# Fitting a minibinder to inorganic pyrophosphatase

A lone tryptophan, just beyond a run of lysines, is the only aromatic residue in this site on the inorganic pyrophosphatase of Wigglesworthia glossinidia brevipalpis. A helical minibinder of 69 residues was mutated against the site, each round starting from the best design so far, the parent sequence. All structures and binding outcomes here were computed by a prediction model, and none was measured experimentally.

Target: MNLNSVPAGEKLPNDIYAIIEIPTNSNPIKYEVDKKTGILFVNRFIPTSMFYPCNYGYINHTISLDGDPLDILVPTPYPVLHGSVIRCNPIGVLKMIDESGEDAKIIAMPHQKLLAGYNNNIKNIDDISNLMKSQISHFFEHYKDLEKKKWTKVISWEDVKSAEKEILSSFNRKKTLNI

Starting binder: QTAREILIEFARALRRRMKLAREDGGADGEERRRRARESSDHLMSQFSPENRAEVERLARELDAEEAAQ

In silico complex, binder last:
């Protein structure tokens, strides 16, 4: 399987692909796709009893300022298998700061074509329930609490316009530098 | 956005990361600085030799500007 052939999206920045590494409700094992092999590796066992609140992965062909691809969260009716590629539309971005600096996680909903029969008209971050946003914020602020020298603070939930800027910036960095 | 402007962004981000690590004193501060250096090495390994040298040069320029103030 060649993950390098997966594009960042059908039409950036609003029609994108997420490569899922960790399904919703997963045990706190930090899985990461090894970009050289395309195979999922165990990065570490996180010493917490919290579960992942949402499908977690990355947008291919992007680079954040820390050198990793841009992270993405995709709420779905059921957990999405790791290694899956899901077409989605961004609705917002969660801005954070941690022990390594600034971090951003795109929030995106599955593309409308994947949700036939579901009444889901979620277009921006204000359309997601406050409980869901709180569960996501709570997880990322605390899942590292028992690890020495690791911490995270949530800064803000920002709208779809901010998310689209982050996607374009991350994509253009990688494209322009050819890395 | 030009390649040089992007490399400046990386240089500033690397410096902010190292500054955060320096401001955390004690034993935990040393480990945070070690991890910041490892993360920086990972990032820099992805650049061409020319781009890596430019990021390093820009980071030195930013350090010199801060020291002069």
């Amino acid at each position: 399987m060649n993950l390098n052939s997966v594009p960042a999206g059908e039409k950036l920045p609003n029609d994108i692909y997420a490569i899922i590494e960790i399904p919703t409700n997963s045990n706190p094992i930090k899985y990461e796709v090894d970009k050289k092999t395309g195979i999922l590796f165990v990065n570490r066992f996180i010493p917490t009893s919290m579960f992942y609140p949402c499908n977690y992965g990355y947008i291919n062909h992007t680079i954040s300022l820390d050198g990793d691809p841009l992270d993405i969260l995709v709420p779905t009716p059921y957990p999405v298998l790791h290694g899956s590629v899901i077409r989605c539309n961004p609705i917002g971005v969660l801005k954070m700061i941690d022990e390594s600096g600034e971090d951003a996680k795109i929030i995106a909903m599955p593309h409308q074509k994947l949700l036939a029969g579901y009444n889901n008209n979620i277009k921006n971050i204000d359309d997601i329930s406050n409980l869901m946003k709180s569960q996501i914020s709570h997880f990322f602020e605390h899942y590292k609490d028992l690890e020495k020298k690791k911490w995270t603070k949530v800064i803000s939930w920002e709208d779809v316009k901010s998310a689209e800027k982050e996607i374009l910036s991350s994509f253009n960095r990688k494209k322009t530098l050819n890395i | 956005q030009t390649a040089r402007e992007i490399l400046i962004e990386f240089a500033r981000a690397l410096r902010r990361r190292m500054k955060l690590a320096r401001e955390d004193g004690g034993a935990d501060g040393e480990e945070r600085r070690r991890r910041a250096r490892e993360s920086s090495d990972h990032l820099m390994s992805q650049f061409s030799p020319e781009n890596r040298a430019e990021v390093e040069r820009l980071a030195r320029e930013l350090d010199a500007e801060e020291a002069a103030q």

In the starting model, the binder's first helix laid Ile6, Leu7, Phe10 and Ala13 across target Ile63, Leu65, Arg173, Thr176 and Leu177. Binder Glu9 formed a salt bridge with Arg173, and Arg17 hydrogen bonded to the backbone of target Ser100. The second helix ran from target Lys149 to Gly67, with binder Phe47 just past its end. Throughout, residues numbered 51 or below are the binder's, and those from 63 upward are the target's.

## Round 1

With Glu31Gln, Leu43Gln and Gln46His, all in the second helix, predicted affinity fell. Gln31 let go of target Lys149. Gln43 gained a hydrogen bond to the Asp66 backbone, but His46 gave up the one to Gly67 and rested against Ile179. Binder Leu7 and Phe10 also left Leu177, so lost hydrophobic packing may have contributed.

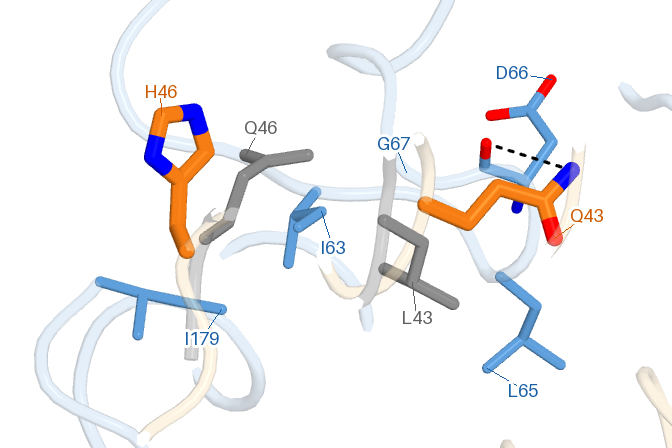
Leu43Gln and Gln46His, with old side chains gray and new ones orange, beside target Asp66, Gly67 and Ile179 in blue. The close-ups each come from a single predicted structure, whose polar contacts are dashed; the text counts only contacts that most of the models share.

## Round 2

Leu43His alone left predicted affinity about where it was. The leucine had lain against target Gly67, whereas the histidine moved onto Asp66 and hydrogen bonded to its backbone. Binder Phe10 lost Leu177 and Arg17 lost its bond to Ser100, so gains and losses may have cancelled.

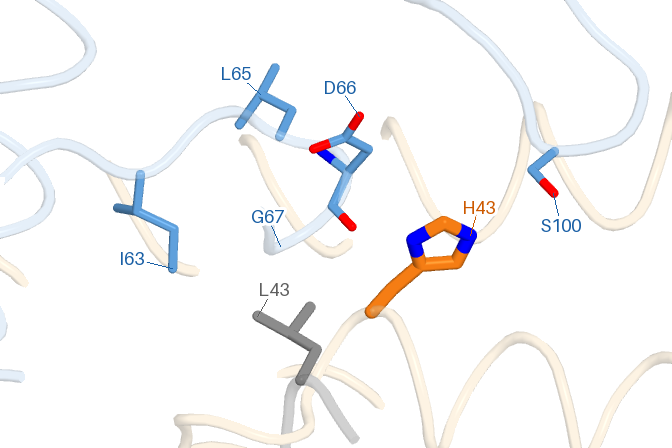
Leu43His beside target Leu65, Asp66 and Gly67.

## Round 3

The combination of Ile6Tyr, Arg17Lys and Gln46Lys ranked level with the parent sequence. Tyr6 kept the isoleucine's contacts on the target helix and added Asn172, suggesting room for a ring there. Lys17 stayed against Ser100 without the backbone hydrogen bond, and Lys46 traded the bond to Gly67 for contact with Ile63.

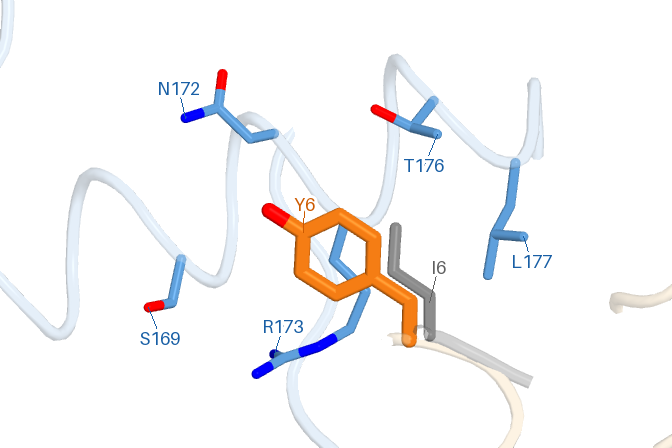
Ile6Tyr with target Asn172, Arg173, Thr176 and Leu177.

## Round 4

Thr2Leu, near the binder's N terminus, made no appreciable difference to the ranking. The threonine had only grazed target Thr176, and the leucine found no lasting partner. A larger hydrophobic side chain presumably offered little with nothing to bury it against.

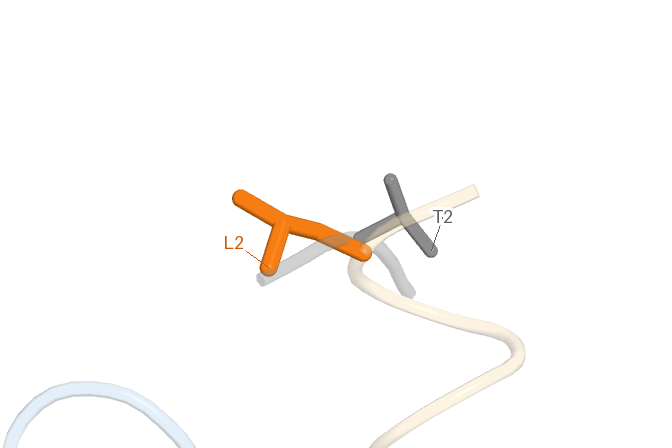
Thr2Leu, with no target residue near enough to draw.

## Round 5

Predicted affinity after Thr2Ser, Ala3Leu and Gln46Lys was essentially unchanged. Ser2 remained peripheral, while Leu3 reached target Thr176 more fully than alanine had. Lys46 lay along Ile63 and Gly67 without the glutamine's hydrogen bond. The new packing may have been offset as binder Leu7 left Leu177 and Ala13 left Leu65.

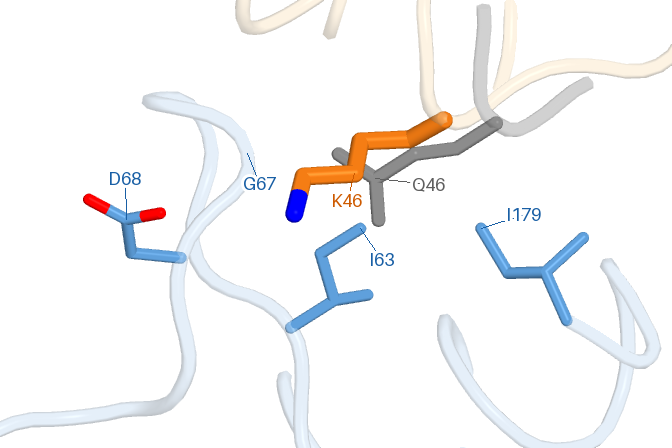
Gln46Lys among target Ile63, Gly67, Asp68 and Ile179.

## Round 6

Ile6Ser, Glu9Tyr and Asp28Glu together sent predicted affinity sharply down. The small, polar Ser6 lost target Thr176, and Tyr9 replaced the salt bridge to Arg173 with a hydrogen bond and packing. In the binder's loop, Glu28 gained a salt bridge to Lys148. The first helix seemed the likelier source of trouble, especially as Arg17 also came away from Ser100.

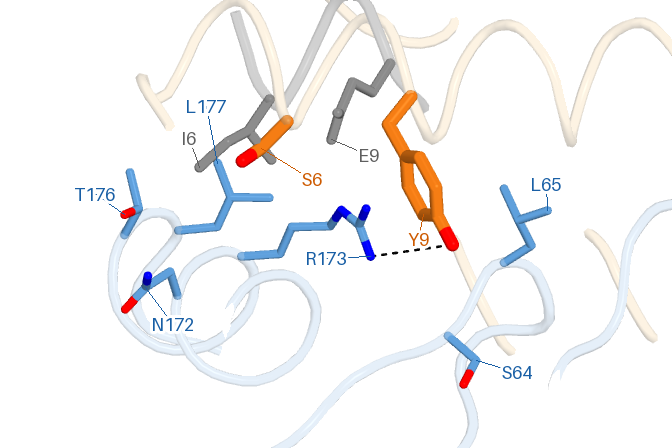
Ile6Ser and Glu9Tyr facing target Leu65, Arg173, Thr176 and Leu177.

## Round 7

A design carrying Arg17Lys, Asp28Glu and Ser39Leu ranked about the same as the parent sequence. Lys17 touched target Asp66 and Ser100 but lacked the arginine's backbone bond. Glu28 added a salt bridge to the existing Lys149 contact, and Leu39 reached Ser100. Tolerance of Glu28 here further implicated the first-helix mutations in round 6.

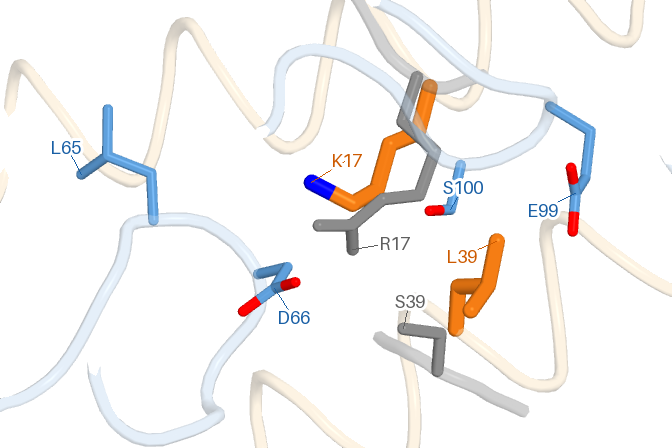
Arg17Lys and Ser39Leu near target Asp66, Glu99 and Ser100.

## Round 8

Arg17Leu, Asp28Trp and Arg32Trp lowered predicted affinity slightly. Trp28 spread across target Lys148 and Lys149, and Trp32 met Glu99, Lys149 and Trp151, where the arginine had made little contact. Leu17, having no side-chain donor, lost the hydrogen bond to Ser100. Extra aromatic contact with these charged loops apparently did not repay the costs of the set.

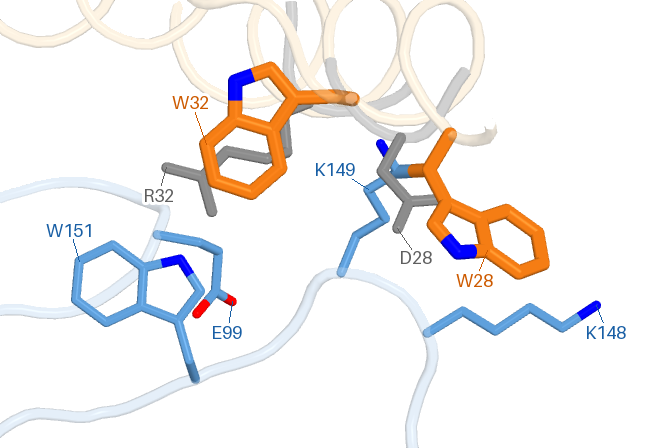
Arg32Trp and Asp28Trp beside target Glu99, Lys148, Lys149 and Trp151.

## Round 9

Glu31Asn, early in the second helix, left the ranking much as it was. Asn31 stayed against target Lys149 and added a hydrogen bond, while binder Asp28 lost touch with that lysine. A negative charge at position 31 therefore seemed dispensable.

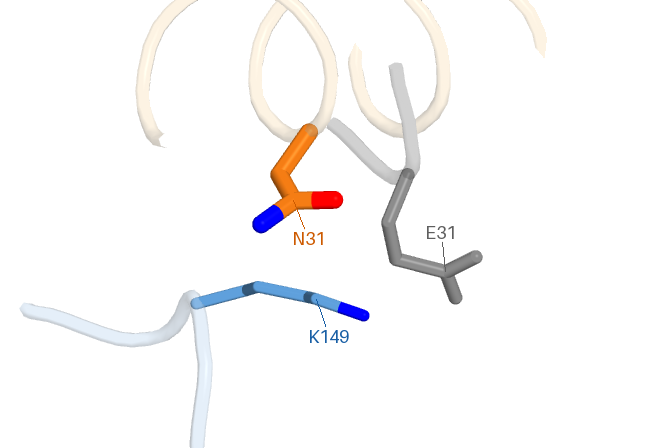
Glu31Asn next to target Lys149.

## Round 10

With Arg17Lys, Glu31Arg and Ser40Tyr, predicted affinity held steady. This time Lys17 preserved the bond to the target's Ser100 backbone. Tyr40, like the serine, had no stable partner. Arg31 put a positive charge near Lys149 with no evident net penalty, perhaps because both flexible side chains could stay solvated.

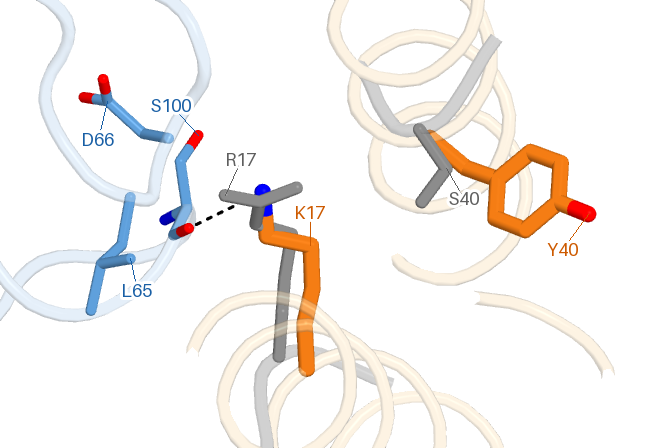
Arg17Lys and Ser40Tyr with target Leu65, Asp66 and Ser100.

## Round 11

The single mutation Phe47Val ranked lower. The phenylalanine had spanned target Leu177 and Ile179, but valine reached only Leu177. Binder Ile6 and Leu7 also lost Leu177, suggesting that the large ring supported a hydrophobic cluster around the target's C terminus.

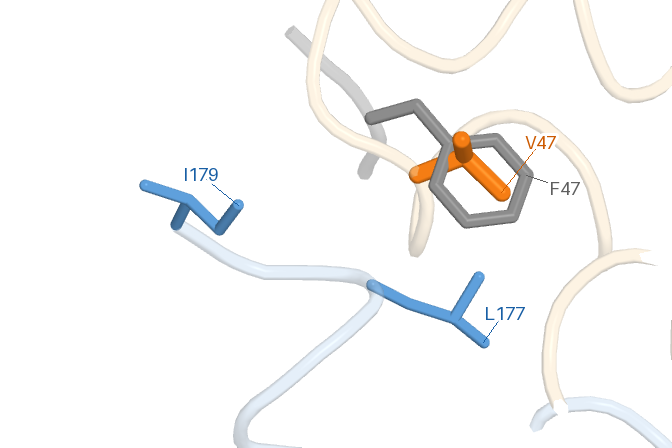
Phe47Val opposite target Leu177 and Ile179.

## Round 12

When Ile6Lys, Asp28Trp and Asn51Phe were combined, predicted affinity fell steeply. The binder could not be placed reliably, so contacts could not explain the result. Trp28 had appeared in round 8 with only a slight decline, leaving the charge at hydrophobic position 6, or the new ring in the third helix, as likelier causes.

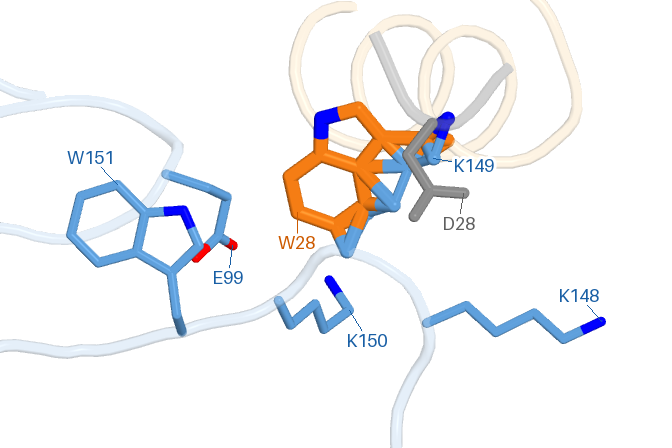
Asp28Trp with target Lys148, Lys149 and Trp151.

## Round 13

Leu20Arg, Leu43Met and Gln46Lys raised predicted affinity, and all three entered the parent sequence. Arg20, in the first helix, settled against target Ile97, which leucine had only brushed. Met43 shifted the packing at its position from Gly67 to Leu65 and Asp66. Lys46 lay along Ile63 and Gly67 while keeping the backbone hydrogen bond.

In rounds 3 and 5, Lys46 had lacked that bond and come with no gain. Flexible methionine may have helped the helix fit this loop, although no mutation was isolated.

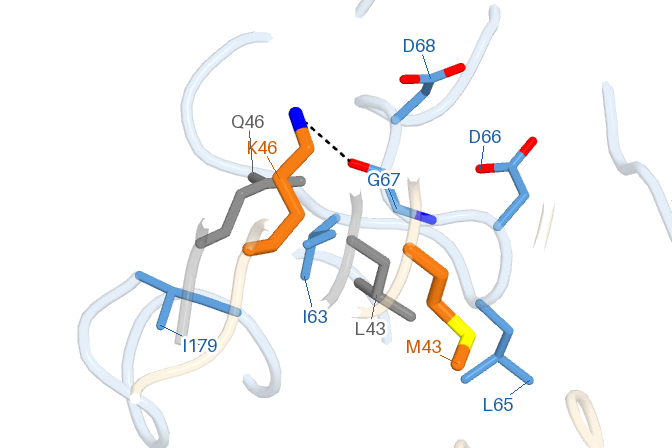
Gln46Lys and Leu43Met along target Ile63, Leu65, Asp66, Gly67 and Asp68.

## Round 14

Phe10Asp, in the middle of the first helix, ranked far below the new parent sequence. The ring had covered target Leu65 and Arg173, whereas aspartate offered only a salt bridge to Arg173. Binder Ile6 and Leu7 also slipped off Leu177. An added charge pair was apparently a poor substitute for buried nonpolar surface.

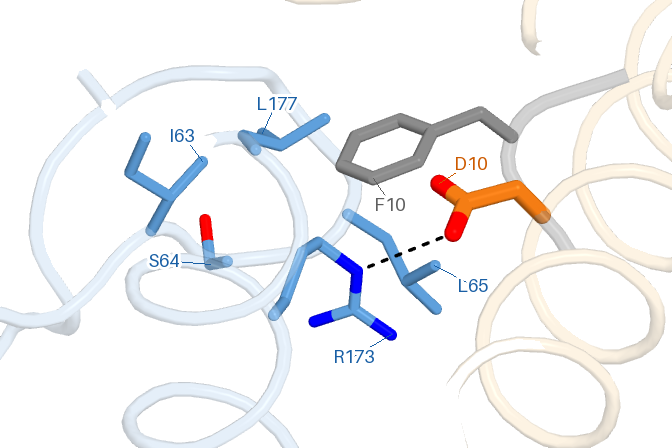
Phe10Asp among target Ile63, Leu65, Arg173 and Leu177.

## Round 15

With Thr2Ser, Arg37Gln and Ser39Ala, predicted affinity rose slightly, and the set was carried forward. Position 2 still only skimmed target Thr176, and position 37 remained off the interface. Ala39 surrendered a hydrogen bond to Ser100, while binder Lys46 gained a salt bridge to Asp68. That indirect change may have helped, since the mutated residues' own contacts did not explain the gain.

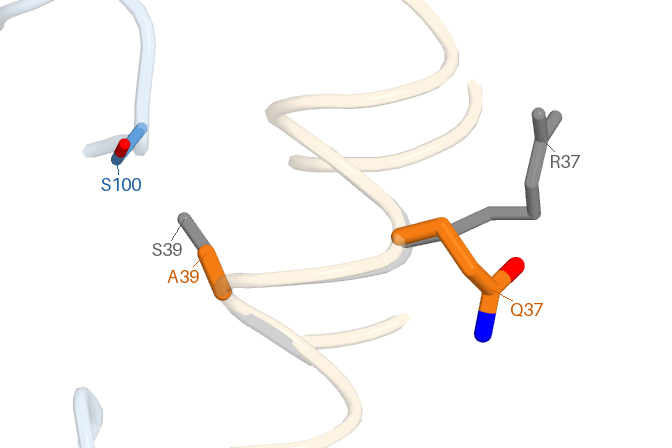
Ser39Ala and Arg37Gln with target Ser100.

## Round 16

Ile6Tyr, Met43Tyr and Phe47Tyr produced a large fall in predicted affinity. Tyr6 made the same contacts that had been tolerated in round 3. Tyr43 exchanged packing against target Leu65 for a bond to its backbone, Tyr47 lost Leu177, and binder Lys46 left Ile63. Added bulk and polarity at positions 43 and 47 were thus the stronger suspects.

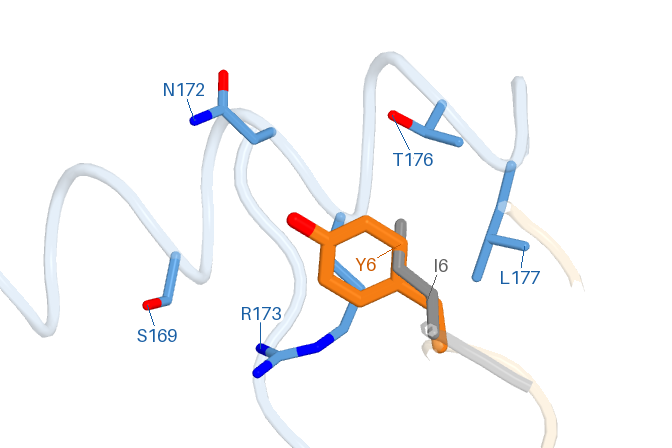
Ile6Tyr alongside target Asn172, Arg173, Thr176 and Leu177.

## Round 17

The design with Ile6Asp, Glu9Gln and Lys46Ile ranked much lower. Asp6 kept the isoleucine's neighbours but set a carboxylate against hydrophobic target Leu177. Gln9 reduced the Arg173 salt bridge to a hydrogen bond. Ile46 still packed, but could neither bond to Gly67 nor pair with Asp68. Any of these could have been costly.

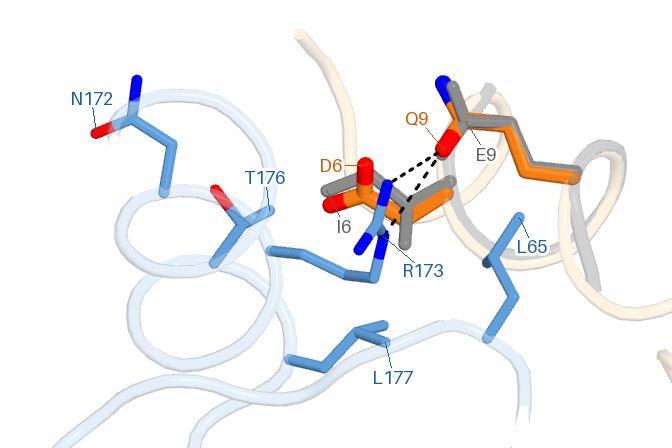
Ile6Asp and Glu9Gln near target Leu65, Arg173 and Leu177.

## Round 18

After Glu9Lys, Arg35Tyr and Asn51Val, predicted affinity dropped a long way. Lys9 touched target Leu65 but forfeited the Arg173 salt bridge. Tyr35 turned from the Lys148 and Lys149 backbones to Glu99 and Ser100, and Val51 lost a marginal contact with Leu177. Charge reversal at position 9 was a plausible cause, though binder Arg16 also lost its salt bridge to Glu102.

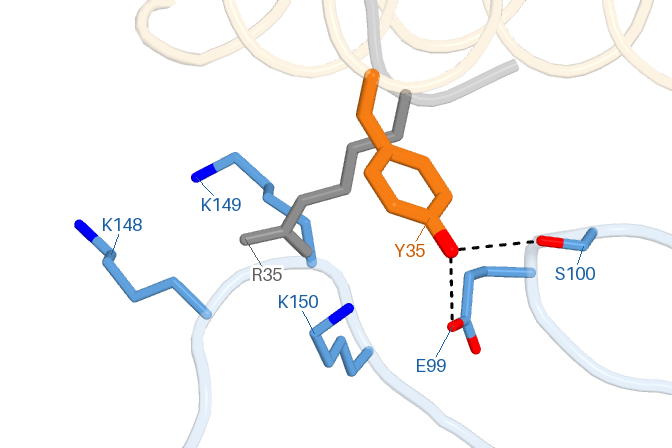
Arg35Tyr with target Glu99, Ser100, Lys148 and Lys149.

## Round 19

Arg35Ser, in the second helix, ranked higher and was kept. Serine gave up the arginine's hydrogen bonds to the target's Lys148 and Lys149 backbones but still touched Lys149. Binder Glu38 now paired with that lysine, Arg32 met Trp151, and Phe10 regained Leu177. Removing a long, positive side chain beside a lysine-rich loop probably eased repulsion or crowding. Tyrosine had also removed the charge, but was bulky and came with other mutations.

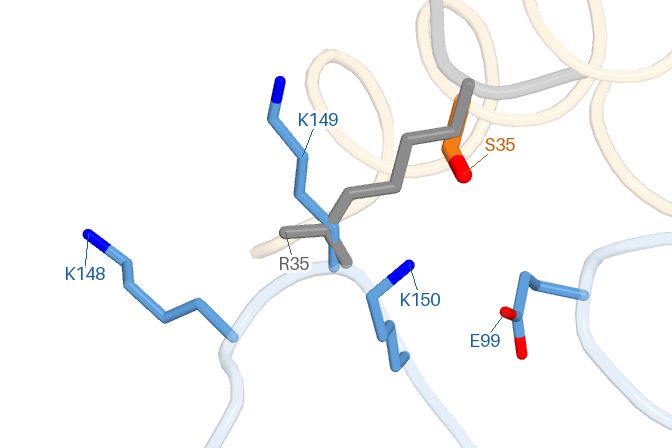
Arg35Ser beside target Glu99, Lys148, Lys149 and Lys150.

## What the target wants from a binder

The best design came from round 19 and ranked far above the start, with a confidently predicted interface. It carried Thr2Ser, Leu20Arg, Arg35Ser, Arg37Gln, Ser39Ala, Leu43Met and Gln46Lys.

Final binder: QSAREILIEFARALRRRMKRAREDGGADGEERRRSAQEASDHMMSKFSPENRAEVERLARELDAEEAAQ

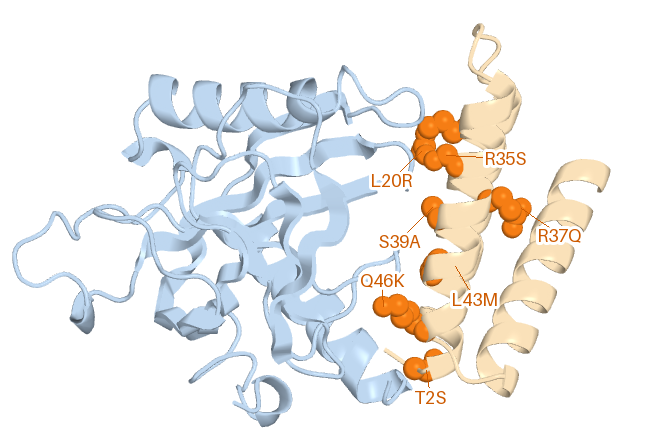
The final complex, with the target pale blue, the binder pale orange and side chains that differ from the start as orange spheres.

The predictions favored a hydrophobic core of binder Ile6, Leu7, Phe10, Ala13 and Phe47 over target Leu65, Arg173, Leu177 and Ile179. Single mutations argued most directly for large nonpolar side chains at positions 10 and 47. An acid at position 9, paired with Arg173, also seemed important: every design lacking it ranked far lower, though each carried other mutations.

Along the target loop from Ile63 to Asp68, the favored combination was a flexible methionine at 43 and a lysine at 46 that could pack, hydrogen bond and pair with Asp68. Binder Arg16 and Arg20 complemented target Glu102, while Arg17 held Ser100, with lysine apparently acceptable in its place. Near the target's lysines, the predictions preferred a small, neutral serine at 35, with Glu38 supplying the countercharge.

The changes to avoid, on these predictions, were a charge at 10, a small side chain at 47 and, less certainly, small polar or charged residues at 6 or tyrosines at both 43 and 47. Extra bulk at the rim came with no predicted gain, and new polar contacts did not make up for a disrupted hydrophobic core.